# Mutating a minibinder against a bacterial response regulator

The target is a two-component system response regulator from the Rhizobium/Agrobacterium group.

Target sequence: MGASVVVADGDETLRVLLQRALAVEGFAVTLLSSAAEVDRRLGIGVPDVLVLNSVLAGMSGIDMCHALRTTAATHRLPIILLVAGDDLDAARAGLTAGADDCITKPFSALELVARVKNLLRRVNPALLDPMIKVGDIVLDRQAHRVHRRKKEVRLGPTEFKLLEFLMRAPGRVYSRSEIRLSLWGDDATVDERAVDVHINRLRKGIGLGKTDTVIRTVRGAGYALGDR

Starting binder sequence: SDDEERREQIIDIRLNVLYQLQQQKLDPDDVSLDDVKKLLKKSGGILNPSEEAIDSAFDYFKENGMTPKTIVKEAKKLIKQ

The predicted pose of the binder on its target:
């Protein structure tokens, strides 16, 4: 539900364990196993954190850190690198290549969650704030409640997630692909047109009338919360 | 619910068993249920399960006649979903 986290590691068991640990904390998790998958995923939109194994099919995680740091769209992407327990050379190389933190295997889920939260706190602490306020809209992440002008607004689970996502960066235009990924991850059965349905439901739920434009359609680009 | 929480704990413990046996390069046919339980307590596992959760899950495994081999088999099914 909260911040989006991509986990890229070839170990299927580790990916599932990390997804479960991060999801309990409210993160929206995408699991990937290769450099090609990472490239495709980042082409849709930049996640809030990338958890990246140093050994990955197609390209080392260290080389990937370097490539991401030299690419304008991703040069500020928070990266946590996972390395083998005794591989101090990989840890140092990863930090030199631009990783924000390195974690040696084995590690506990509590350690990973803490490092993700600490990194987000430095970069975009709003992603960890239980209360999000944009204009006259207040969203409580913990209570799953929304108020507009001090009146509770009743939203379905998907509309709540959608509102939360849009409120993270007011005014920013998100593509249908970005919104779909945030709401449903990599679920191939969900058509991008579903985004339009949920945007319309969200408008009805939080709207103050037919002329309320708090959620904008930007033709050919997507949707945004607020002006500009 | 308490029942849903317990089912989730058992799933997590199965996954941690699979993970630890893979990391240690141990064949599930060559280890006892008690060996695996000790391994999890020593390592802490990825989800950092409490000793109480480990004890409860392994009591469940023992009561149901599960072996490390069957635990691994069930964990692999969960991954393929």
């Amino acid at each position: 539900m909260g911040a989006s986290v991509v986990v890229a590691d070839g170990d299927e068991t580790l990916r599932v364990l990390l997804q479960r640990a991060l999801a309990v904390e409210g993160f929206a998790v995408t699991l990937l196993s290769s450099a090609a998958e990472v490239d495709r995923r980042l082409g849709i939109g930049v996640p809030d954190v990338l958890v990246l194994n140093s050994v990955l099919a197609g390209m080392s995680g260290i080389d990937m850190c370097h490539a991401l740091r030299t690419t304008a769209a991703t040069h500020r992407l928070p990266i946590i690198l996972l390395v083998a327990g005794d591989d101090l050379d990989a840890a140092r190389a990863g930090l030199t290549a631009g990783a924000d933190d390195c974690i040696t295997k084995p590690f506990s889920a509590l350690e990973l969650v803490a490092r993700v939260k600490n990194l987000l706190r430095r970069v975009n602490p709003a992603l960890l704030d239980p209360m999000i306020k944009v204009g006259d809209i207040v969203l409580d992440r913990q209570a799953h409640r929304v108020h507009r002008r001090k009146k509770e607004v009743r939203l379905g689970p998907t509309e709540f997630k959608l509102l939360e996502f849009l409120m993270r960066a007011p005014g920013r235009v998100y593509s249908r692909s970005e919104i779909r990924l945030s709401l449903w991850g990599d679920d191939a059965t969900v058509d991008e047109r579903a985004v339009d349905v949920h945007i319309n439901r969200l408008r009805k739920g939080i709207g103050l009338g037919k002329t309320d434009t708090v959620i904008r359609t930007v033709r050919g680009a997507g949707y945004a919360l607020g002006d500009r | 619910s308490d029942d849903e929480e317990r089912r989730e704990q058992i799933i997590d413990i199965r996954l941690n068993v699979l993970y630890q046996l893979q990391q240690q390069k141990l064949d599930p046919d060559d280890v006892s249920l008690d060996d695996v339980k000790k391994l999890l307590k020593k390592s802490g596992g990825i989800l950092n399960p409490s000793e109480e959760a480990i004890d409860s899950a392994f009591d469940y495994f023992k009561e149901n006649g599960m072996t490390p081999k069957t635990i691994v088999k069930e964990a692999k099914k969960l991954i393929k979903q």

Every structure here is a prediction, and every statement about binding is inferred from those predictions, with nothing measured.

## Around the target's Thr13

The first round makes I79L in the starting design, which serves as the parent until a variant improves on it. Ile79, on binder helix 4, rests against the target's Glu12, Thr13 and Val16. Is the variant predicted to be a stronger binder than the parent, or a weaker one?

Neither; it is predicted to bind about equally well. Leu79 reaches the same target residues, although the binder's Leu15 loses its contact with target Val16. This patch seems to accept either branching pattern in a hydrophobic side chain of this size. The parent keeps Ile79.

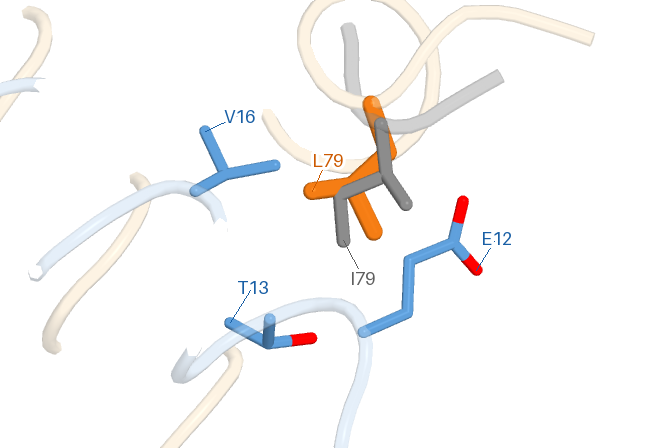
I79L beside target Glu12, Thr13 and Val16, with the old side chain in gray, the new one in orange and target residues in blue. Here and below, any dashes link polar atoms that lie close in one sampled model; the discussion ignores those that don't recur across predictions.

Y19F removes the hydroxyl from Tyr19, which projects from binder helix 1 onto the target's Thr13, Leu14 and Leu17. How does predicted binding shift, if at all?

It shifts downward, and Tyr19 stays. The variant cannot be placed reliably on the target, so its contacts are unknown. Because phenylalanine preserves the ring, the hydroxyl probably matters, perhaps by suiting a polar border of the leucine patch.

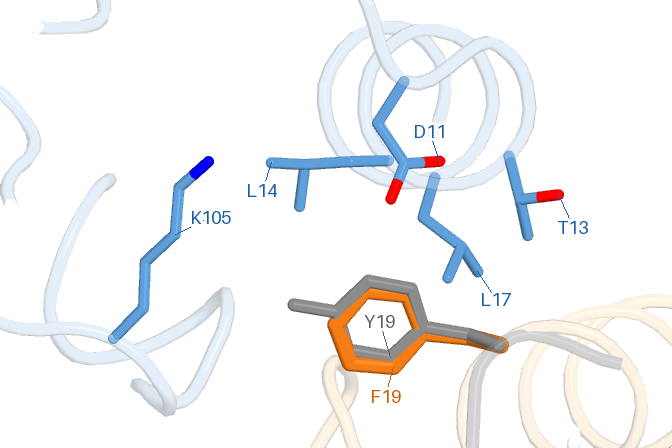
Y19F with target Asp11, Thr13, Leu14, Leu17 and Lys105.

Y19D replaces the same tyrosine, and its ring over target Thr13, Leu14 and Leu17, with a short acidic side chain. Would this be a gain or a loss for modelled binding?

A loss, so the parent is unchanged. No dependable bound arrangement emerges. Aspartate would cover the leucines poorly and bring a charge close to them. Together, the two substitutions suggest that this position needs both a broad nonpolar surface and a polar tip.

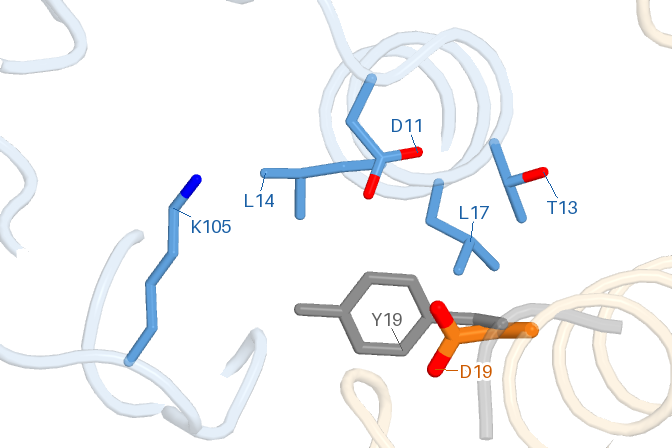
Y19D with target Asp11, Thr13, Leu14, Leu17 and Lys105.

## Near the target's Arg20, Phe107 and Asp11

E8Y alters binder helix 1 where Glu8 forms a salt bridge and a backbone hydrogen bond with the target's Arg20. If this were the only difference from the parent, would predicted binding remain the same?

No, it would decrease, and the mutation is dropped. The model leaves the binder's placement uncertain. Tyrosine can stack against arginine, but it has no negative charge, so losing the salt bridge is a likely cause.

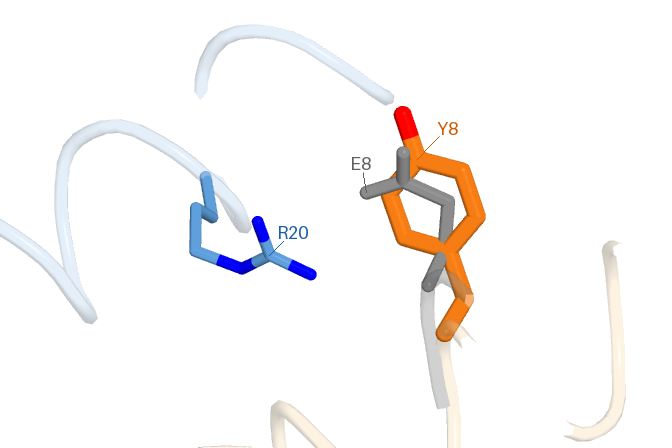
E8Y beside target Arg20.

I46Y puts an aromatic residue in a binder loop. Ile46 lies against the target's Leu14, Leu17 and Phe107, and its backbone hydrogen bonds to that of target Ala109. Which better describes the modelled variant, stronger or weaker than the parent?

Neither; its predicted binding is roughly equivalent. Tyr46 meets the same hydrophobic residues but lacks the backbone bond. There appears to be room for a ring, whose larger surface may offset the missing bond. Ile46 is retained.

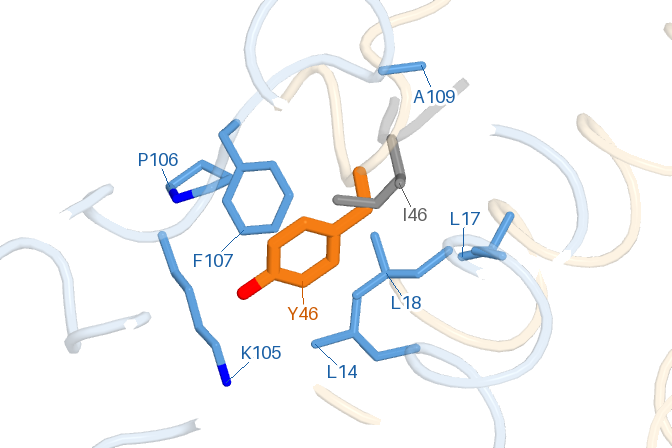
I46Y among target residues including Leu14, Leu17, Phe107 and Ala109.

E8M gives the binder a flexible, neutral side chain in place of Glu8, a salt bridge partner of target Arg20. Does computed binding shift, and if so, which way?

It shifts downward, and Glu8 stays. The prediction offers no trustworthy complex to inspect. Since a slender methionine and a bulky tyrosine both fall short, the missing charge is a more plausible explanation than size.

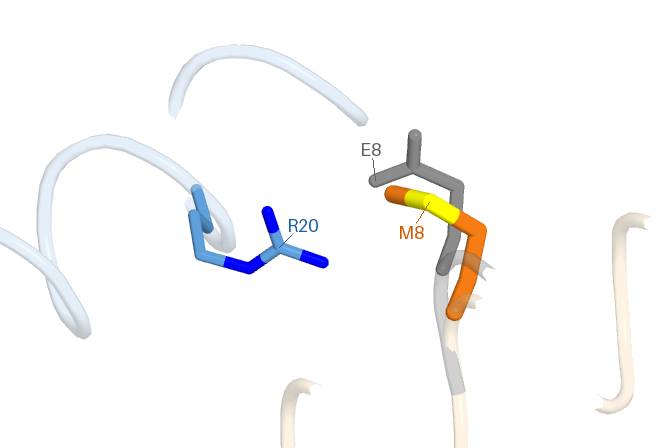
E8M beside target Arg20.

Q23M changes Gln23 of binder helix 1, which only grazes the target's Asp11. Is a gain or a loss in binding expected?

Neither one. Met23 makes no lasting contact with the target, and glutamine apparently contributes too little in this parent for its removal to register. The mutation is not carried forward.

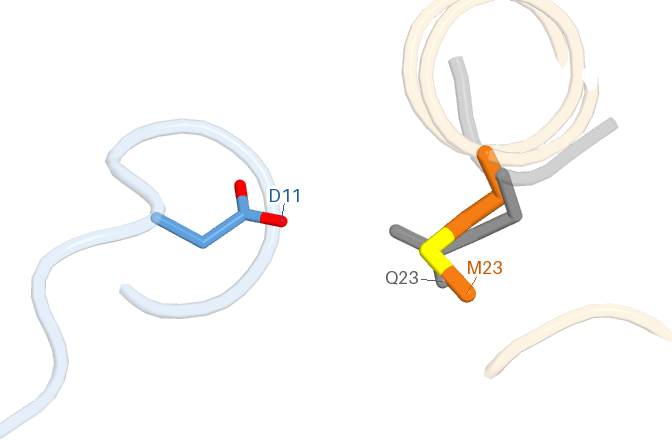
Q23M beside target Asp11.

## Behind the contact surface

M66F places a ring at Met66, a binder loop residue with no consistent target contact. With this as the only difference, would predicted binding remain the same?

No, it would increase, and the M66F variant becomes the parent. Phe66 has no consistent target contact either, so its own contacts do not explain the gain. One possibility is that the more rigid side chain steadies the binder's fold and helps position the residues that do meet the target.

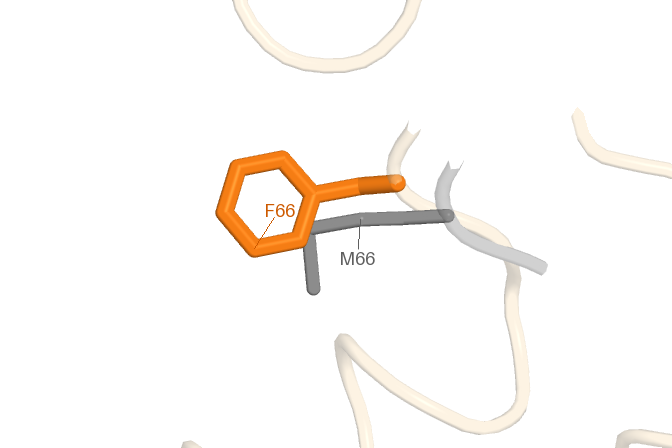
M66F in a binder loop, with no target residue close enough to be drawn.

V72A, made in the new parent, trims Val72 on binder helix 4, another residue without a persistent target contact. Should we expect a stronger binder or a weaker one?

A much weaker one, by prediction, so Val72 stays. The variant finds no well-defined position on the target. With no direct contact to lose, the likely explanation is internal: alanine may leave a gap in the packing that holds the binder's helices together.

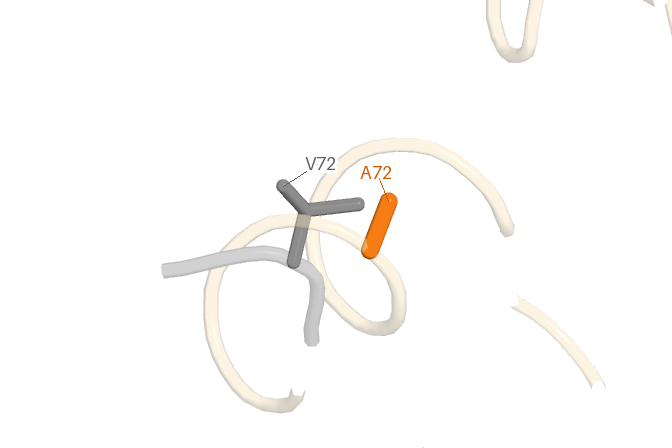
V72A on binder helix 4, with no target residue near enough to be shown.

## The binder's Leu47 loop and the face of helix 1

L47F enlarges Leu47, a binder loop residue that touches the target's Leu17 and Ala109 in this parent. What shift, if any, does the model give for binding?

A downward one, and the mutation is set aside. How the variant sits on the target is uncertain, but a rigid ring may be too bulky for the space that leucine occupies.

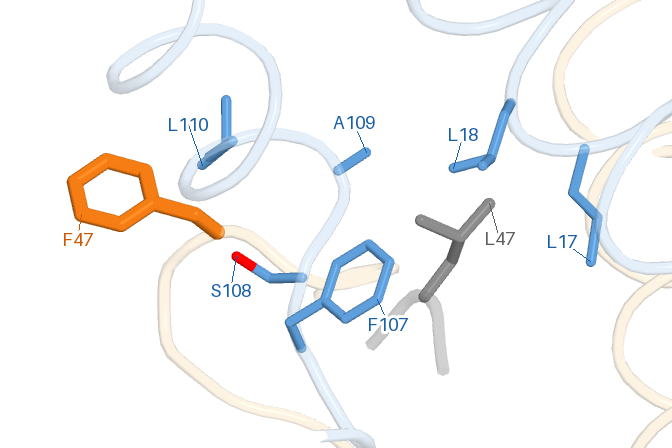
L47F, with the variant laid onto the parent's pose, near target residues including Leu17, Phe107 and Ala109.

L18D introduces a charge on binder helix 1 where Leu18 leans on the target's Thr13. Would that be a gain or a loss for predicted binding?

A loss, and Leu18 is kept. The model does not settle on a bound structure. Threonine has a methyl group as well as a hydroxyl, and leucine may supply nonpolar contact that aspartate cannot. Aspartate is also a poorer helix former.

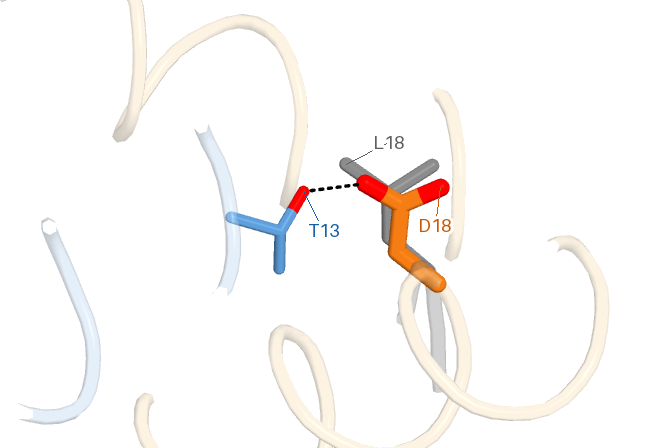
L18D beside target Thr13.

Q22F exchanges an amide for a ring on binder helix 1, where Gln22 hydrogen bonds to target Thr13. If nothing else changed, would modelled binding hold steady?

No, it would fall sharply, so Gln22 remains. No reliable contacts can be read from the variant. Phenylalanine cannot replace the hydrogen bond and may also crowd this polar spot; the round does not separate those effects.

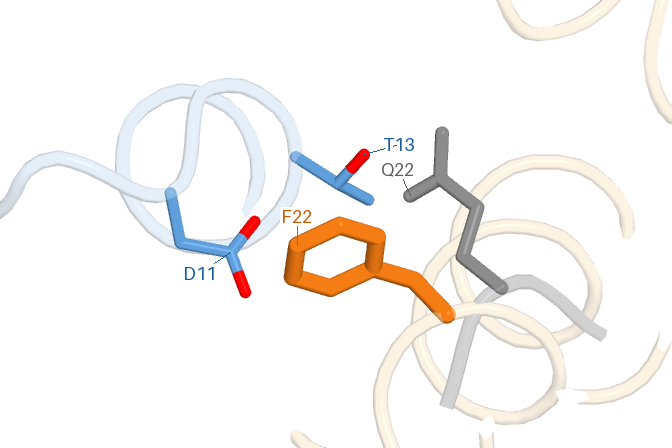
Q22F with target Asp11 and Thr13.

L47W puts the largest aromatic side chain where the binder's Leu47 meets target Leu17 and Ala109. Is this variant predicted to be stronger or weaker than the parent?

Weaker, and it is not adopted. Trp47 has no sustained contact with the target. Elsewhere, binder Tyr19 loses touch with target Thr13, and binder Gln23 loses a hydrogen bond to target Asp11 that the current parent makes. As with phenylalanine, bulk may be the problem, here apparently disturbing how helix 1 sits.

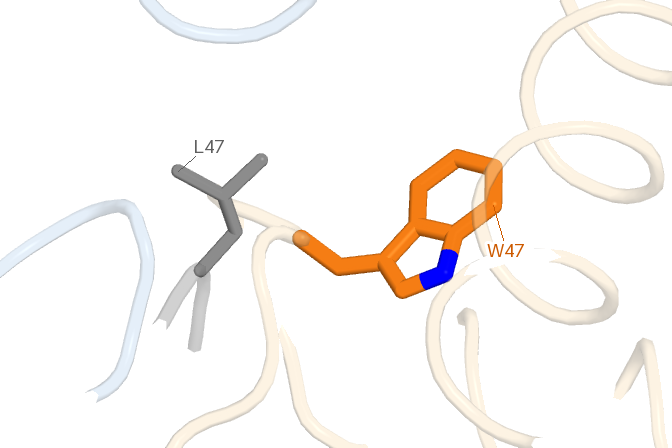
L47W, with the parent laid onto the new pose and no target residue close enough to be drawn.

L15V shortens Leu15, which extends from binder helix 1 to the target's Val16 and Leu17. How, if at all, does predicted binding move?

It moves steeply downward, and Leu15 stays. The variant has no convincing placement on the target. Hydrophobicity alone seems insufficient: valine probably cannot reach as far, and its branching next to the backbone is less favorable in a helix.

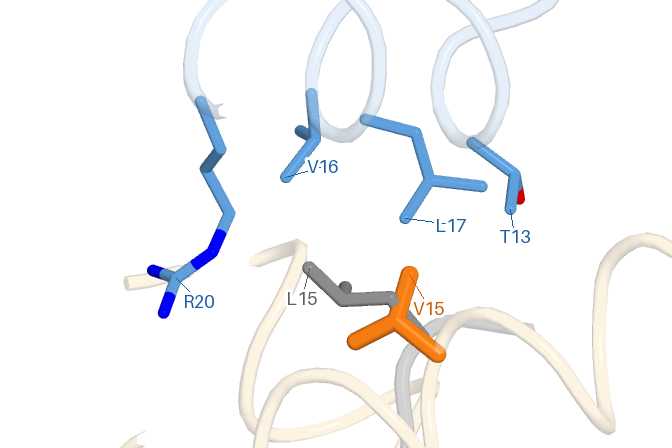
L15V with target Thr13, Val16, Leu17 and Arg20.

L47A cuts the binder's Leu47, the neighbor of target Leu17 and Ala109, back to a methyl group. Does the prediction show a gain or a loss in binding?

Neither one, so the parent keeps leucine. Ala47 makes no regular target contact, which suggests that leucine's contacts here are dispensable. The results with phenylalanine and tryptophan are therefore better explained by excess bulk than by the removal of leucine.

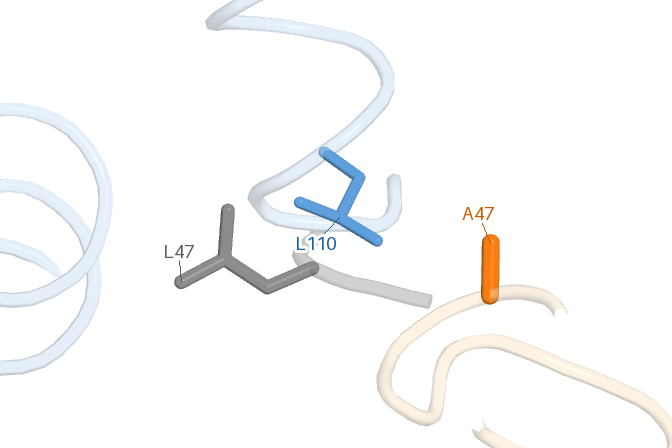
L47A near target Leu110, with the parent laid onto the new pose.

Y19F is now made in the parent carrying Phe66, where binder Tyr19 contacts target Asp11 as well as Thr13, Leu14 and Leu17. With only the hydroxyl removed, would computed binding stay the same?

No, it would decrease greatly, and Tyr19 is again retained. The bound arrangement is unresolved. A predicted loss in both backgrounds strengthens the case for the hydroxyl, which may suit the polar surroundings of target Asp11, although no specific hydrogen bond is established.

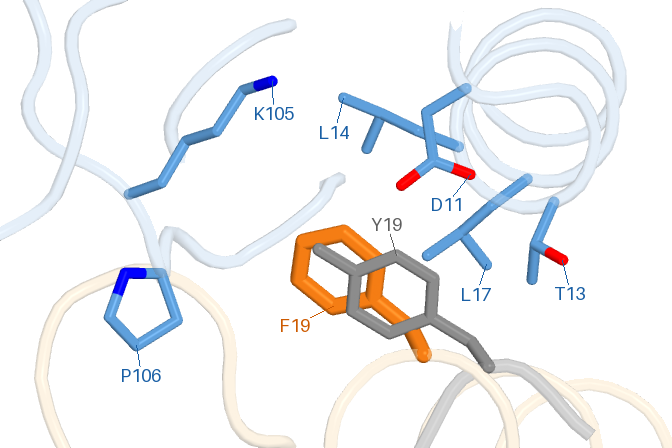
Y19F in the Phe66 background, with target residues including Asp11, Thr13, Leu14 and Leu17.

N16E places a longer, acidic side chain on binder helix 1, where Asn16 just brushes the target's Leu17. Which better describes the predicted result, a stronger binder or a weaker one?

A much stronger one in the model, and N16E is carried forward. Glu16 now rests against target Leu17, presumably through the nonpolar stretch of its side chain. Glutamate also favors a helix more than asparagine does, so it may stabilize the main binding helix. No salt bridge to the target appears at this position.

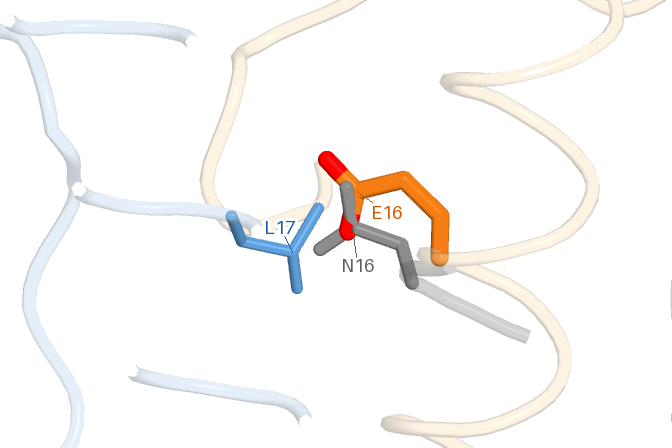
N16E beside target Leu17.

## The whole interface

The best design overall is M66F/N16E. It is predicted to bind far better than the starting design, and its interface is modelled with confidence.

Final binder sequence: SDDEERREQIIDIRLEVLYQLQQQKLDPDDVSLDDVKKLLKKSGGILNPSEEAIDSAFDYFKENGFTPKTIVKEAKKLIKQ

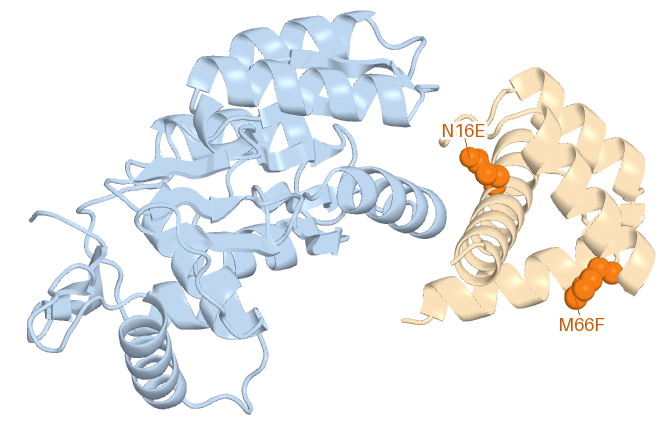
The final complex, with the target in pale blue, the binder in pale orange and the side chains changed by M66F/N16E as orange spheres.

The predictions favor a binder that lays helix 1 along the target's Thr13, Leu14, Val16 and Leu17. On the binder, that calls for leucines at 15 and 18, tyrosine with its hydroxyl at 19, and glutamate in preference to asparagine at 16. Polar contacts flank this center. At one end, binder Glu8 and the untested Asp12 form salt bridges with target Arg20. At the other, binder Gln22 hydrogen bonds to target Thr13, and binder Gln23, replaceable by methionine in the starting design, bonds to target Asp11.

The binder's other contacts appear more tolerant, accepting isoleucine or tyrosine at 46, leucine or alanine at 47, and isoleucine or leucine at 79. Away from the interface, the predictions favor phenylalanine at 66 and valine at 72, possibly as support for the fold. They argue against removing the charge at 8, shortening the side chain at 15 or 72, placing aspartate at 18 or 19, dropping the hydroxyl at 19, and putting phenylalanine at 22 or a large aromatic residue at 47.